# Editing a nanobody against molybdenum cofactor biosynthesis protein D

Target sequence: MLRVLLFASLRERAGWEERTLPLPSESPTARQVWEGLHLGPLLGISIAVNQQLVDADQRLKAGDELAFLPPFTGG

Starting nanobody (VHH): EVQLVESGGGLVQPGRSLTLSCAASGFTVSDTLNGWYRQAPGKQRELVAAIDDSRTFYADSVKGRFTISRDNAKNSIYLQMNSLRPEDTALYYCAAKESSSGGKGYWGQGTQVTVSS

The predicted pose of the binder on its target:
């Protein structure tokens, strides 16, 4: 299970701020998890695993905390 | 009018510490996602730390050395930078993102940090 967190405007876009989700595969990337949320393109989104900023190709495991932060640009 | 004003940059020797401050006006920092970015010459701007309510996030290159915090009473965001290295040399920007749908992002003008002998 992954603990998925959304921040700032992403919370309103999704209608939630935190969910515990099953892993979509044995060793998914953060990009793959984001794509499954259907929240739009990943461009400009910052990603953290266990409070450490990572790139989209970061592999995830059970028990990870995955956070998505919106870009600071735009309205 | 919204403003973010950074201060605290300067020239320091390797191994020393600096505290960057970011004074916000025109909005309340506790209602936003806050971050510090840096941009070194010839490099892309990178997020080095972010803070929301009770959570903080750090780039691997600064984890354990930098601490982001905010003081809601002073409407300010801080970056404590310890054990500074030459590779930390950059222009440091404070940023804020409103939490609401259609929320705006704000940036400061930046404060220069130079770490060298």
């Amino acid at each position: 299970m992954l603990r998925v967190l959304l921040f700032a405007s992403l919370r309103e876009r999704a209608g939630w701020e935190e969910r515990t989700l099953p892993l979509p595969s044995e060793s998914p990337t953060a990009r793959q998890v984001w794509e499954g949320l259907h929240l739009g393109p990943l461009l400009g989104i910052s990603i953290a695993v266990n409070q450490q900023l990572v790139d989209a190709d970061q592999r995830l495991k059970a028990g990870d905390e995955l956070a998505f932060l919106p870009p600071f640009t735009g309205g | 009018e919204v403003q973010l004003v950074e201060s605290g940059g300067g020239l320091v020797q390797p191994g020393r510490s600096l505290t960057l401050s970011c004074a916000a006006s025109g909005f309340t920092v506790s209602d936003t996602l806050n971050g510090w970015y840096r941009q070194a010459p010839g490099k892309q701007r990178e997020l080095v730390a972010a803070i929301d309510d009770s959570r903080t996030f750090y780039a691997d290159s600064v984890k354990g050395r930098f601490t982001i915090s905010r003081d809601n009473a002073k409407n300010s965001i801080y970056l404590q930078m310890n054990s500074l290295r030459p590779e930390d040399t950059a222009l440091y920007y404070c940023a804020a993102k409103e939490s609401s749908s259609g929320g705006k992002g704000y940036w400061g003008q930046g404060t220069q940090v130079t770490v060298s002998s």

The target is molybdenum cofactor biosynthesis protein D from Synechococcales, the small subunit of molybdopterin converting factor. All structures and binding outcomes here are computed, not measured. Numbering runs sequentially along each chain, without an antibody scheme.

The site on the target combines a nonpolar surface (Leu5, Phe7, Leu53, Leu69), a helical edge (Ser9, Arg11, Glu12), a loop around Gln51 and the tail from Pro70 to Gly75. The binder's CDR2 covers target Phe7 and the loop, while CDR1, CDR3 and framework residues surround target Phe72.

## 1. Lys104→Leu

Modeling places Lys104→Leu level with the starting design, which remains the current lead. This CDR3 lysine only grazes target Gly74 and Gly75, and leucine finds no lasting contact. Elsewhere, binder Asp53 gains a salt bridge to target Arg11, while binder Gly105 loses its backbone hydrogen bond to target Gly74.

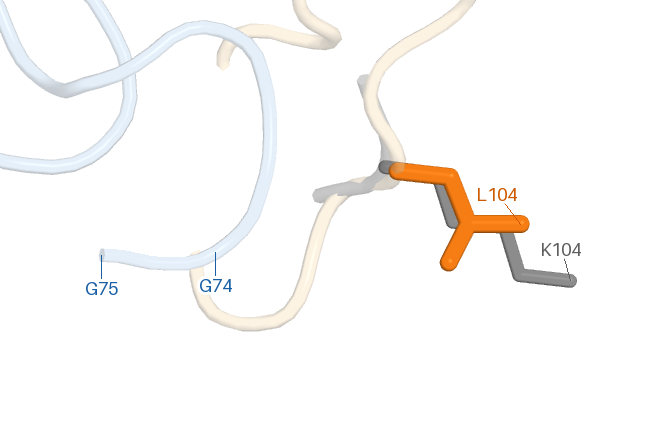
Lys104→Leu beside target Gly74 and Gly75, with the old side chain gray, the new one orange and target residues blue. Here and below, any dashes link polar atoms that lie close in one sampled model; the discussion ignores those that don't recur across predictions.

## 2. Leu33→Tyr/Arg55→Pro

As a result of Leu33→Tyr/Arg55→Pro, predicted affinity decreases, and both edits are dropped. In CDR1, Tyr33 keeps leucine's contacts and adds a hydrogen bond to the backbone of target Pro70. In CDR2, Pro55 still meets target Phe7 but gives up arginine's contact with target Leu5 and salt bridge to Glu65. Those losses may outweigh the new bond, although neither edit is tested alone.

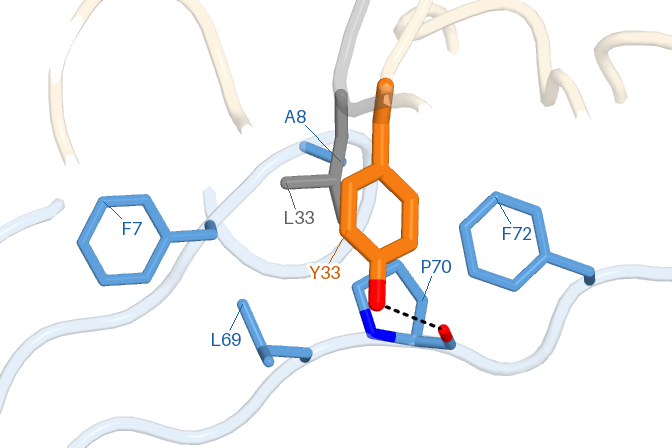
Leu33→Tyr among target Phe7, Ala8, Leu69, Pro70 and Phe72.

## 3. Asn34→Pro/Ser99→Arg

Asn34→Pro/Ser99→Arg counts as a predicted loss for binding. Pro34 in CDR1 loses a marginal contact with target Phe72. Arg99 in CDR3 preserves the backbone hydrogen bond to target Ser9 but brings its positive charge against target Arg11. Either charge repulsion or proline's backbone restriction could be responsible.

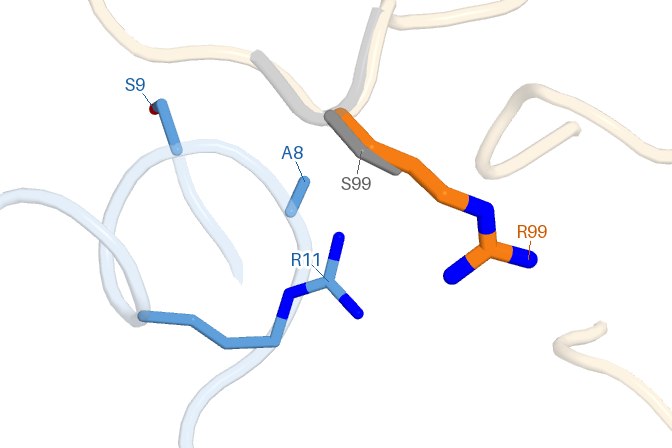
Ser99→Arg with target Ala8, Ser9 and Arg11.

## 4. Ser99→His/Gly105→Ser

The Ser99→His/Gly105→Ser variant has higher computed affinity and becomes the current lead. His99 retains serine's contacts with target Ala8 and Ser9. Where Gly105 offered a backbone hydrogen bond to target Gly74, Ser105 rests against target Phe72 and Thr73 and hydrogen-bonds to the latter's backbone.

Binder Lys63 also engages target Asn50 and Gln52, and the salt bridge to target Arg11 passes from binder Asp52 to Asp53. A better grip on the tail is plausible, but the gain belongs to the pair.

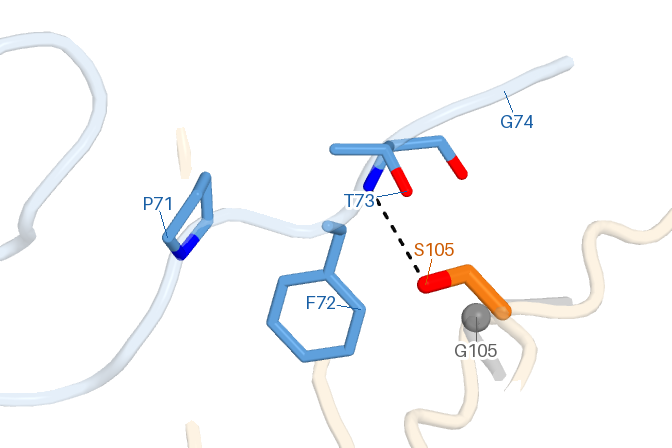
Gly105→Ser along target Pro71 to Gly74.

## 5. Glu98→Ala/Ser105→Met

Should Glu98→Ala/Ser105→Met be adopted, the target is expected to be held more weakly, so the lead stands. Glu98 in CDR3 only brushes target Ala8, and alanine makes no stable contact. Met105 still lies against target Phe72 and Thr73 but lacks the hydroxyl that bonded to the tail, a possible cause of the decline.

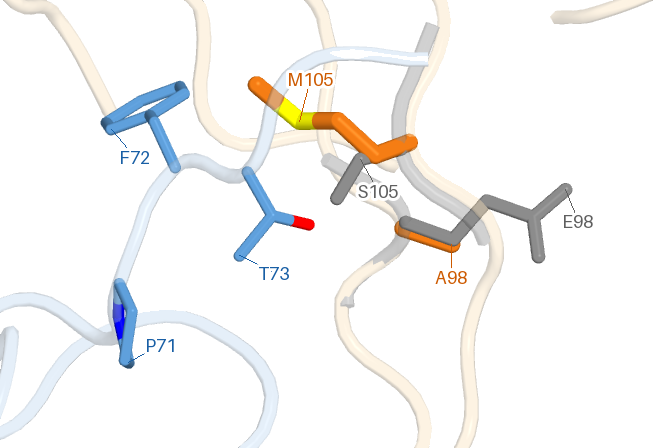
Glu98→Ala/Ser105→Met with target Pro71, Phe72 and Thr73.

## 6. Lys97→Arg

Checked in silico, Lys97→Arg is an upgrade and is carried forward. Both CDR3 side chains lie against target Pro70 and Phe72, but arginine adds hydrogen bonds to target Ser9 and the Pro71 backbone. Its guanidinium group keeps the charge while offering more donors, which probably lets it bridge helix and tail. Binder Thr56 also gains a hydrogen bond to target Gln51.

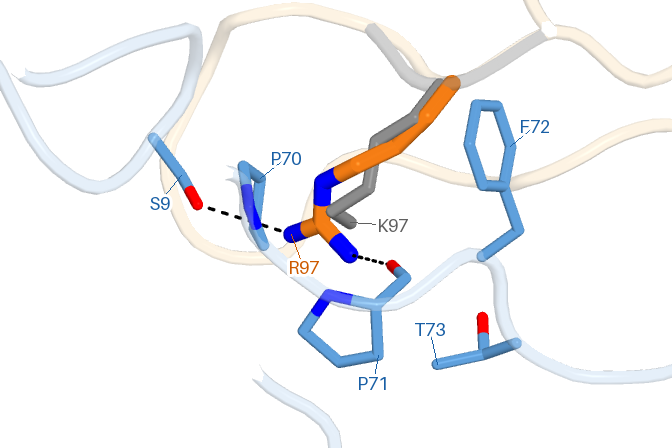
Lys97→Arg with target Ser9 and Pro70 to Thr73.

## 7. Leu33→Asp/Arg97→Lys

Modeling places Leu33→Asp/Arg97→Lys far below the current lead. The complex cannot be modeled reliably, so its contacts are unknown. Lys97 undoes the previous step but was compatible with a defined interface earlier. Suspicion therefore falls on Asp33, which puts a charge where leucine met the nonpolar target residues Ala8, Leu69, Pro70 and Phe72.

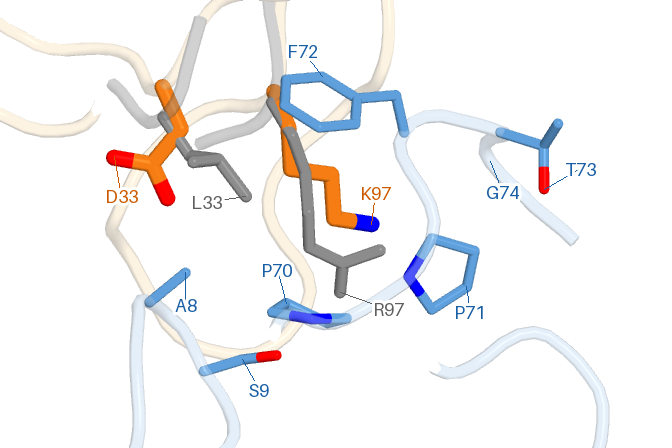
Leu33→Asp/Arg97→Lys with target Ala8, Ser9 and Pro70 to Gly74.

## 8. Leu33→Ile

With Leu33→Ile, predicted affinity falls, and leucine stays. Isoleucine reaches the same target residues, but hydrogen bonds shift nearby. Binder Ser105 and Trp107 gain bonds to the backbone of target Phe72, while binder Arg97 and Arg45 lose theirs to target Ser9 and Gly75, respectively. Branching closer to the backbone may change how the tail settles.

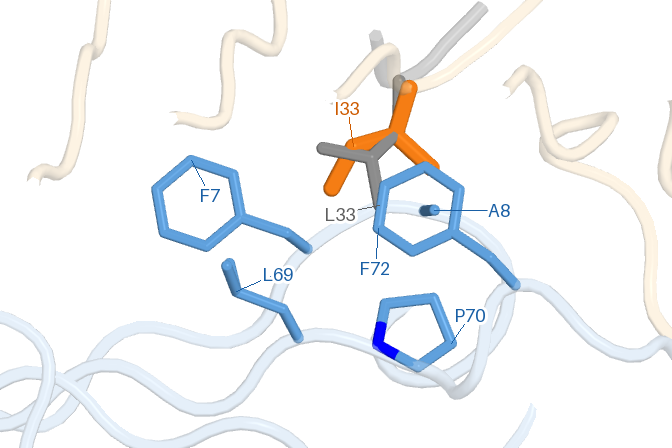
Leu33→Ile among target Phe7, Ala8, Leu69, Pro70 and Phe72.

## 9. Ser105→Asp

Ser105→Asp rates as a large predicted loss. Aspartate preserves serine's contacts with target Phe72 and Thr73, including hydrogen bonds, and only the bond from binder Arg45 to the backbone of target Gly75 disappears. The contacts hardly explain so large a drop. The cost of partly burying a carboxylate against the tail is one possibility.

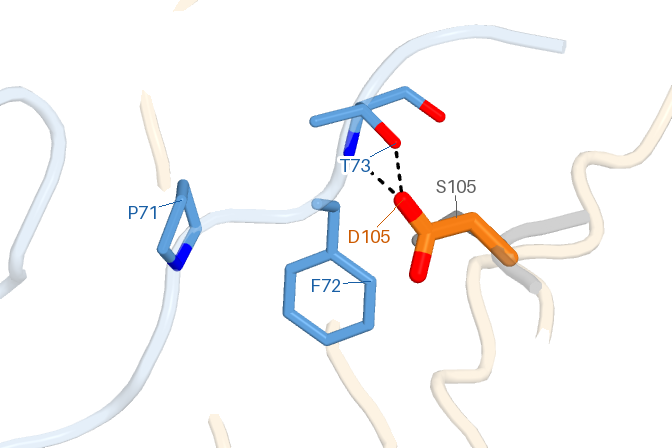
Ser105→Asp beside target Pro71, Phe72 and Thr73.

## 10. Asp52→Ile/Ser101→Leu

The modeled affinity of Asp52→Ile/Ser101→Leu is about that of the current lead, which is retained. Ile52 in CDR2 meets target Phe7 as aspartate did. Leu101 in CDR3 exchanges a side-chain hydrogen bond to target Glu12 for packing against target Ser9 and Glu12. Binder Thr56 also loses a bond to target Gln51, so gains and losses may cancel.

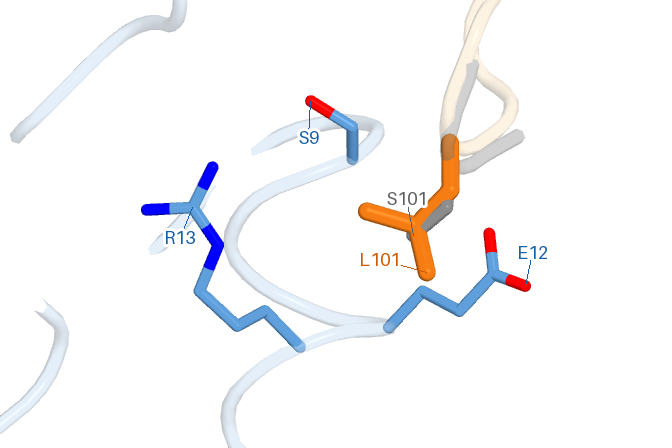
Ser101→Leu with target Ser9, Glu12 and Arg13.

## 11. Ser100→Lys

With Ser100→Lys in place, the target is expected to be held about equally tightly, and the edit is not kept. Both CDR3 residues merely skim target Ser9 and Glu12. Lysine forms no salt bridge with the glutamate despite their opposite charges.

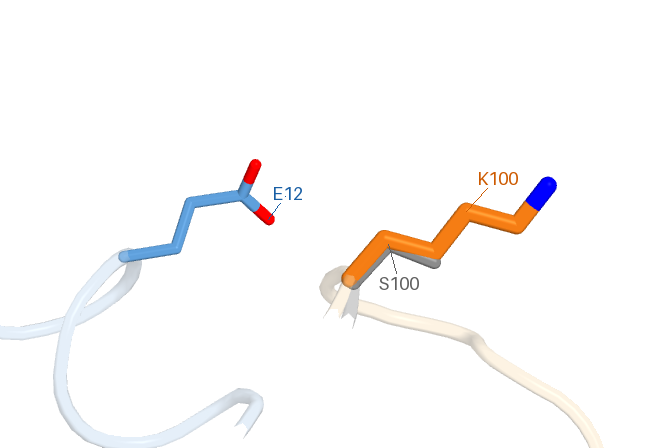
Ser100→Lys near target Glu12.

## 12. Asn34→Tyr

Computationally, Asn34→Tyr is a severe downgrade. Tyrosine, like asparagine, scarcely reaches target Phe72, so direct contacts do not explain the result. Target Arg11 loses its salt bridge with binder Asp53 and engages binder His99 instead. Since the Pro34 variant also declined, Asn34 may help support the shape of the binding loops.

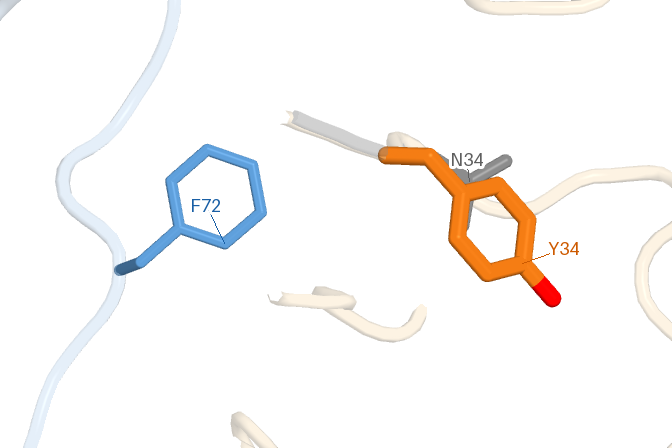
Asn34→Tyr near target Phe72.

## 13. Ser105→Ile

The prediction ranks Ser105→Ile below the current lead. Isoleucine maintains packing with target Phe72 and Thr73 but cannot make serine's hydrogen bonds, and binder Arg45 and Trp107 also lose bonds to the tail. Together with the methionine and aspartate variants, this suggests a preference for a small, uncharged, polar side chain.

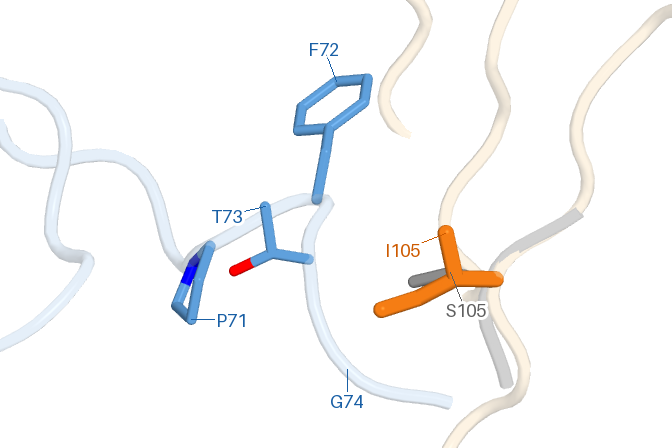
Ser105→Ile along target Pro71 to Gly74.

## 14. Arg55→Lys/Phe57→Ser

Arg55→Lys/Phe57→Ser lowers predicted affinity and is set aside. Phe57 in CDR2 spans target Phe7, Ala48, Gln51, Leu53, Ala67 and Leu69, of which serine reaches only Leu53. Lys55 keeps arginine's packing but loses the salt bridge to target Glu65 and approaches the like charge of target Arg11. Removing the ring is probably costly, though the two effects are not separated.

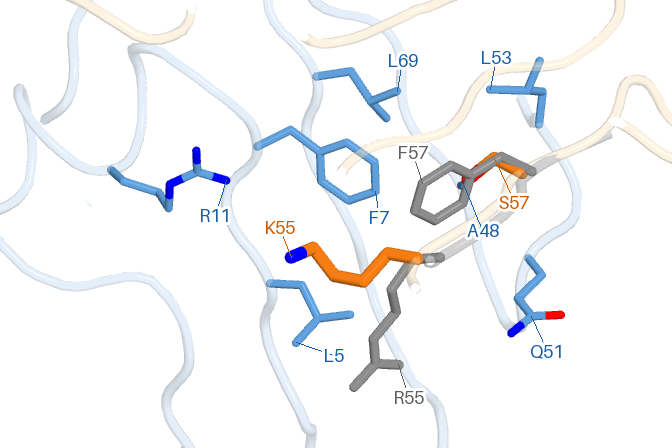
Arg55→Lys/Phe57→Ser with target Leu5, Phe7, Arg11, Ala48, Gln51, Leu53 and Leu69.

## 15. Ala50→Met/Arg55→Tyr

Ala50→Met/Arg55→Tyr counts as a predicted win and becomes the current lead. Ala50 in CDR2 hardly reaches target Leu69, whereas methionine lies against both Leu69 and Phe72. Tyr55 keeps contact with target Leu5 and Phe7 and, while forfeiting the salt bridge to target Glu65, replaces a like-charge encounter with target Arg3 by a hydrogen bond. Fuller packing and relief of repulsion may both contribute.

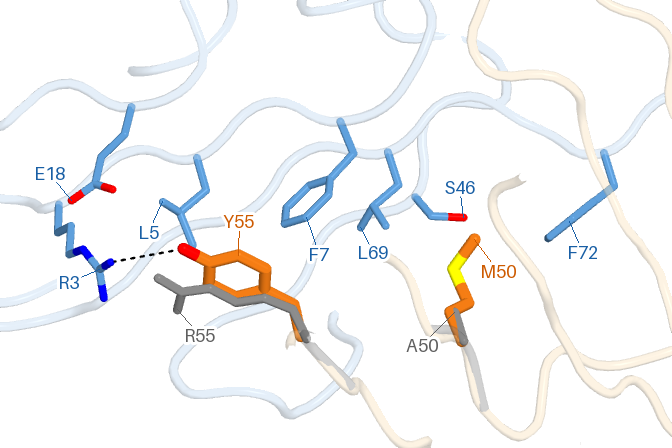
Ala50→Met/Arg55→Tyr with target residues including Arg3, Leu5, Phe7, Leu69 and Phe72.

## 16. Ser100→Asn

The computed affinity of Ser100→Asn is essentially unchanged, so serine stays. Asparagine remains at the fringe of target Ser9 and Glu12. As with lysine, the result suggests that this side chain contributes little to the interface.

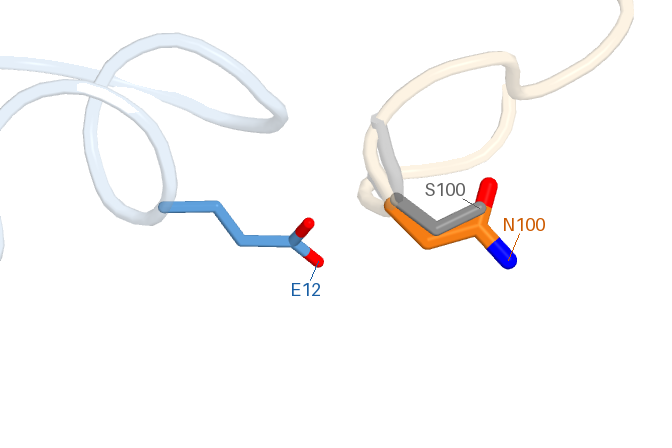
Ser100→Asn near target Glu12.

## 17. Met50→Tyr

Should Met50→Tyr be adopted, the target is predicted to be held far more weakly, so methionine is retained. Tyrosine also contacts target Leu69 and Phe72, but binder Leu33 loses its hold on that leucine. The rigid ring may crowd a space that flexible methionine fits and alanine underfills.

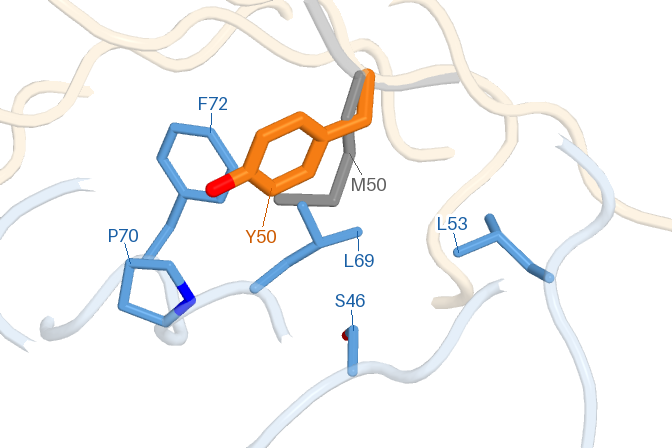
Met50→Tyr among target Ser46, Leu53, Leu69, Pro70 and Phe72.

## Final design and target preferences

The best design comes from step 15 and carries Ala50→Met/Arg55→Tyr/Lys97→Arg/Ser99→His/Gly105→Ser. It is predicted to bind far better than the start, with a confidently modeled interface.

Final sequence: EVQLVESGGGLVQPGRSLTLSCAASGFTVSDTLNGWYRQAPGKQRELVAMIDDSYTFYADSVKGRFTISRDNAKNSIYLQMNSLRPEDTALYYCAAREHSSGGKSYWGQGTQVTVSS

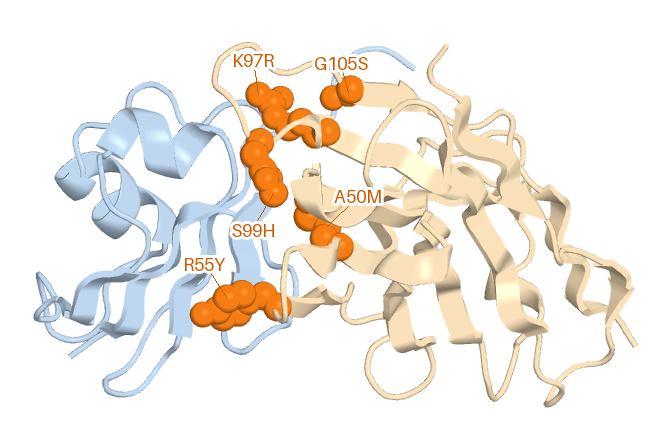
The final complex, with the target pale blue, the binder pale orange and side chains that differ from the start as orange spheres.

The predictions favor a closely fitted nonpolar center, with binder Leu33 and flexible Met50 against target Leu69 and Phe72, and aromatic Phe57 of the binder across the adjoining surface. Binder Tyr37 and Trp107 help enclose target Phe72, while the backbone of binder Tyr58 pairs with target Gln51 and Leu53.

Around that center, they favor hydrogen-bonding side chains: arginine at binder position 97 to link helix and tail, serine at 105 for target Thr73, and tyrosine at 55 for target Arg3. Tyr55 and His99 are supported only as parts of paired edits. Binder positions 52, 100, 101 and 104 tolerate the substitutions tried without benefiting.

The predictions disfavor isoleucine and probably charge at binder position 33, replacement of Asn34, a bulky ring at 50, and acidic or larger nonpolar residues at 105. Paired edits also caution against losing the ring at 57 or placing positive charge beside target Arg11.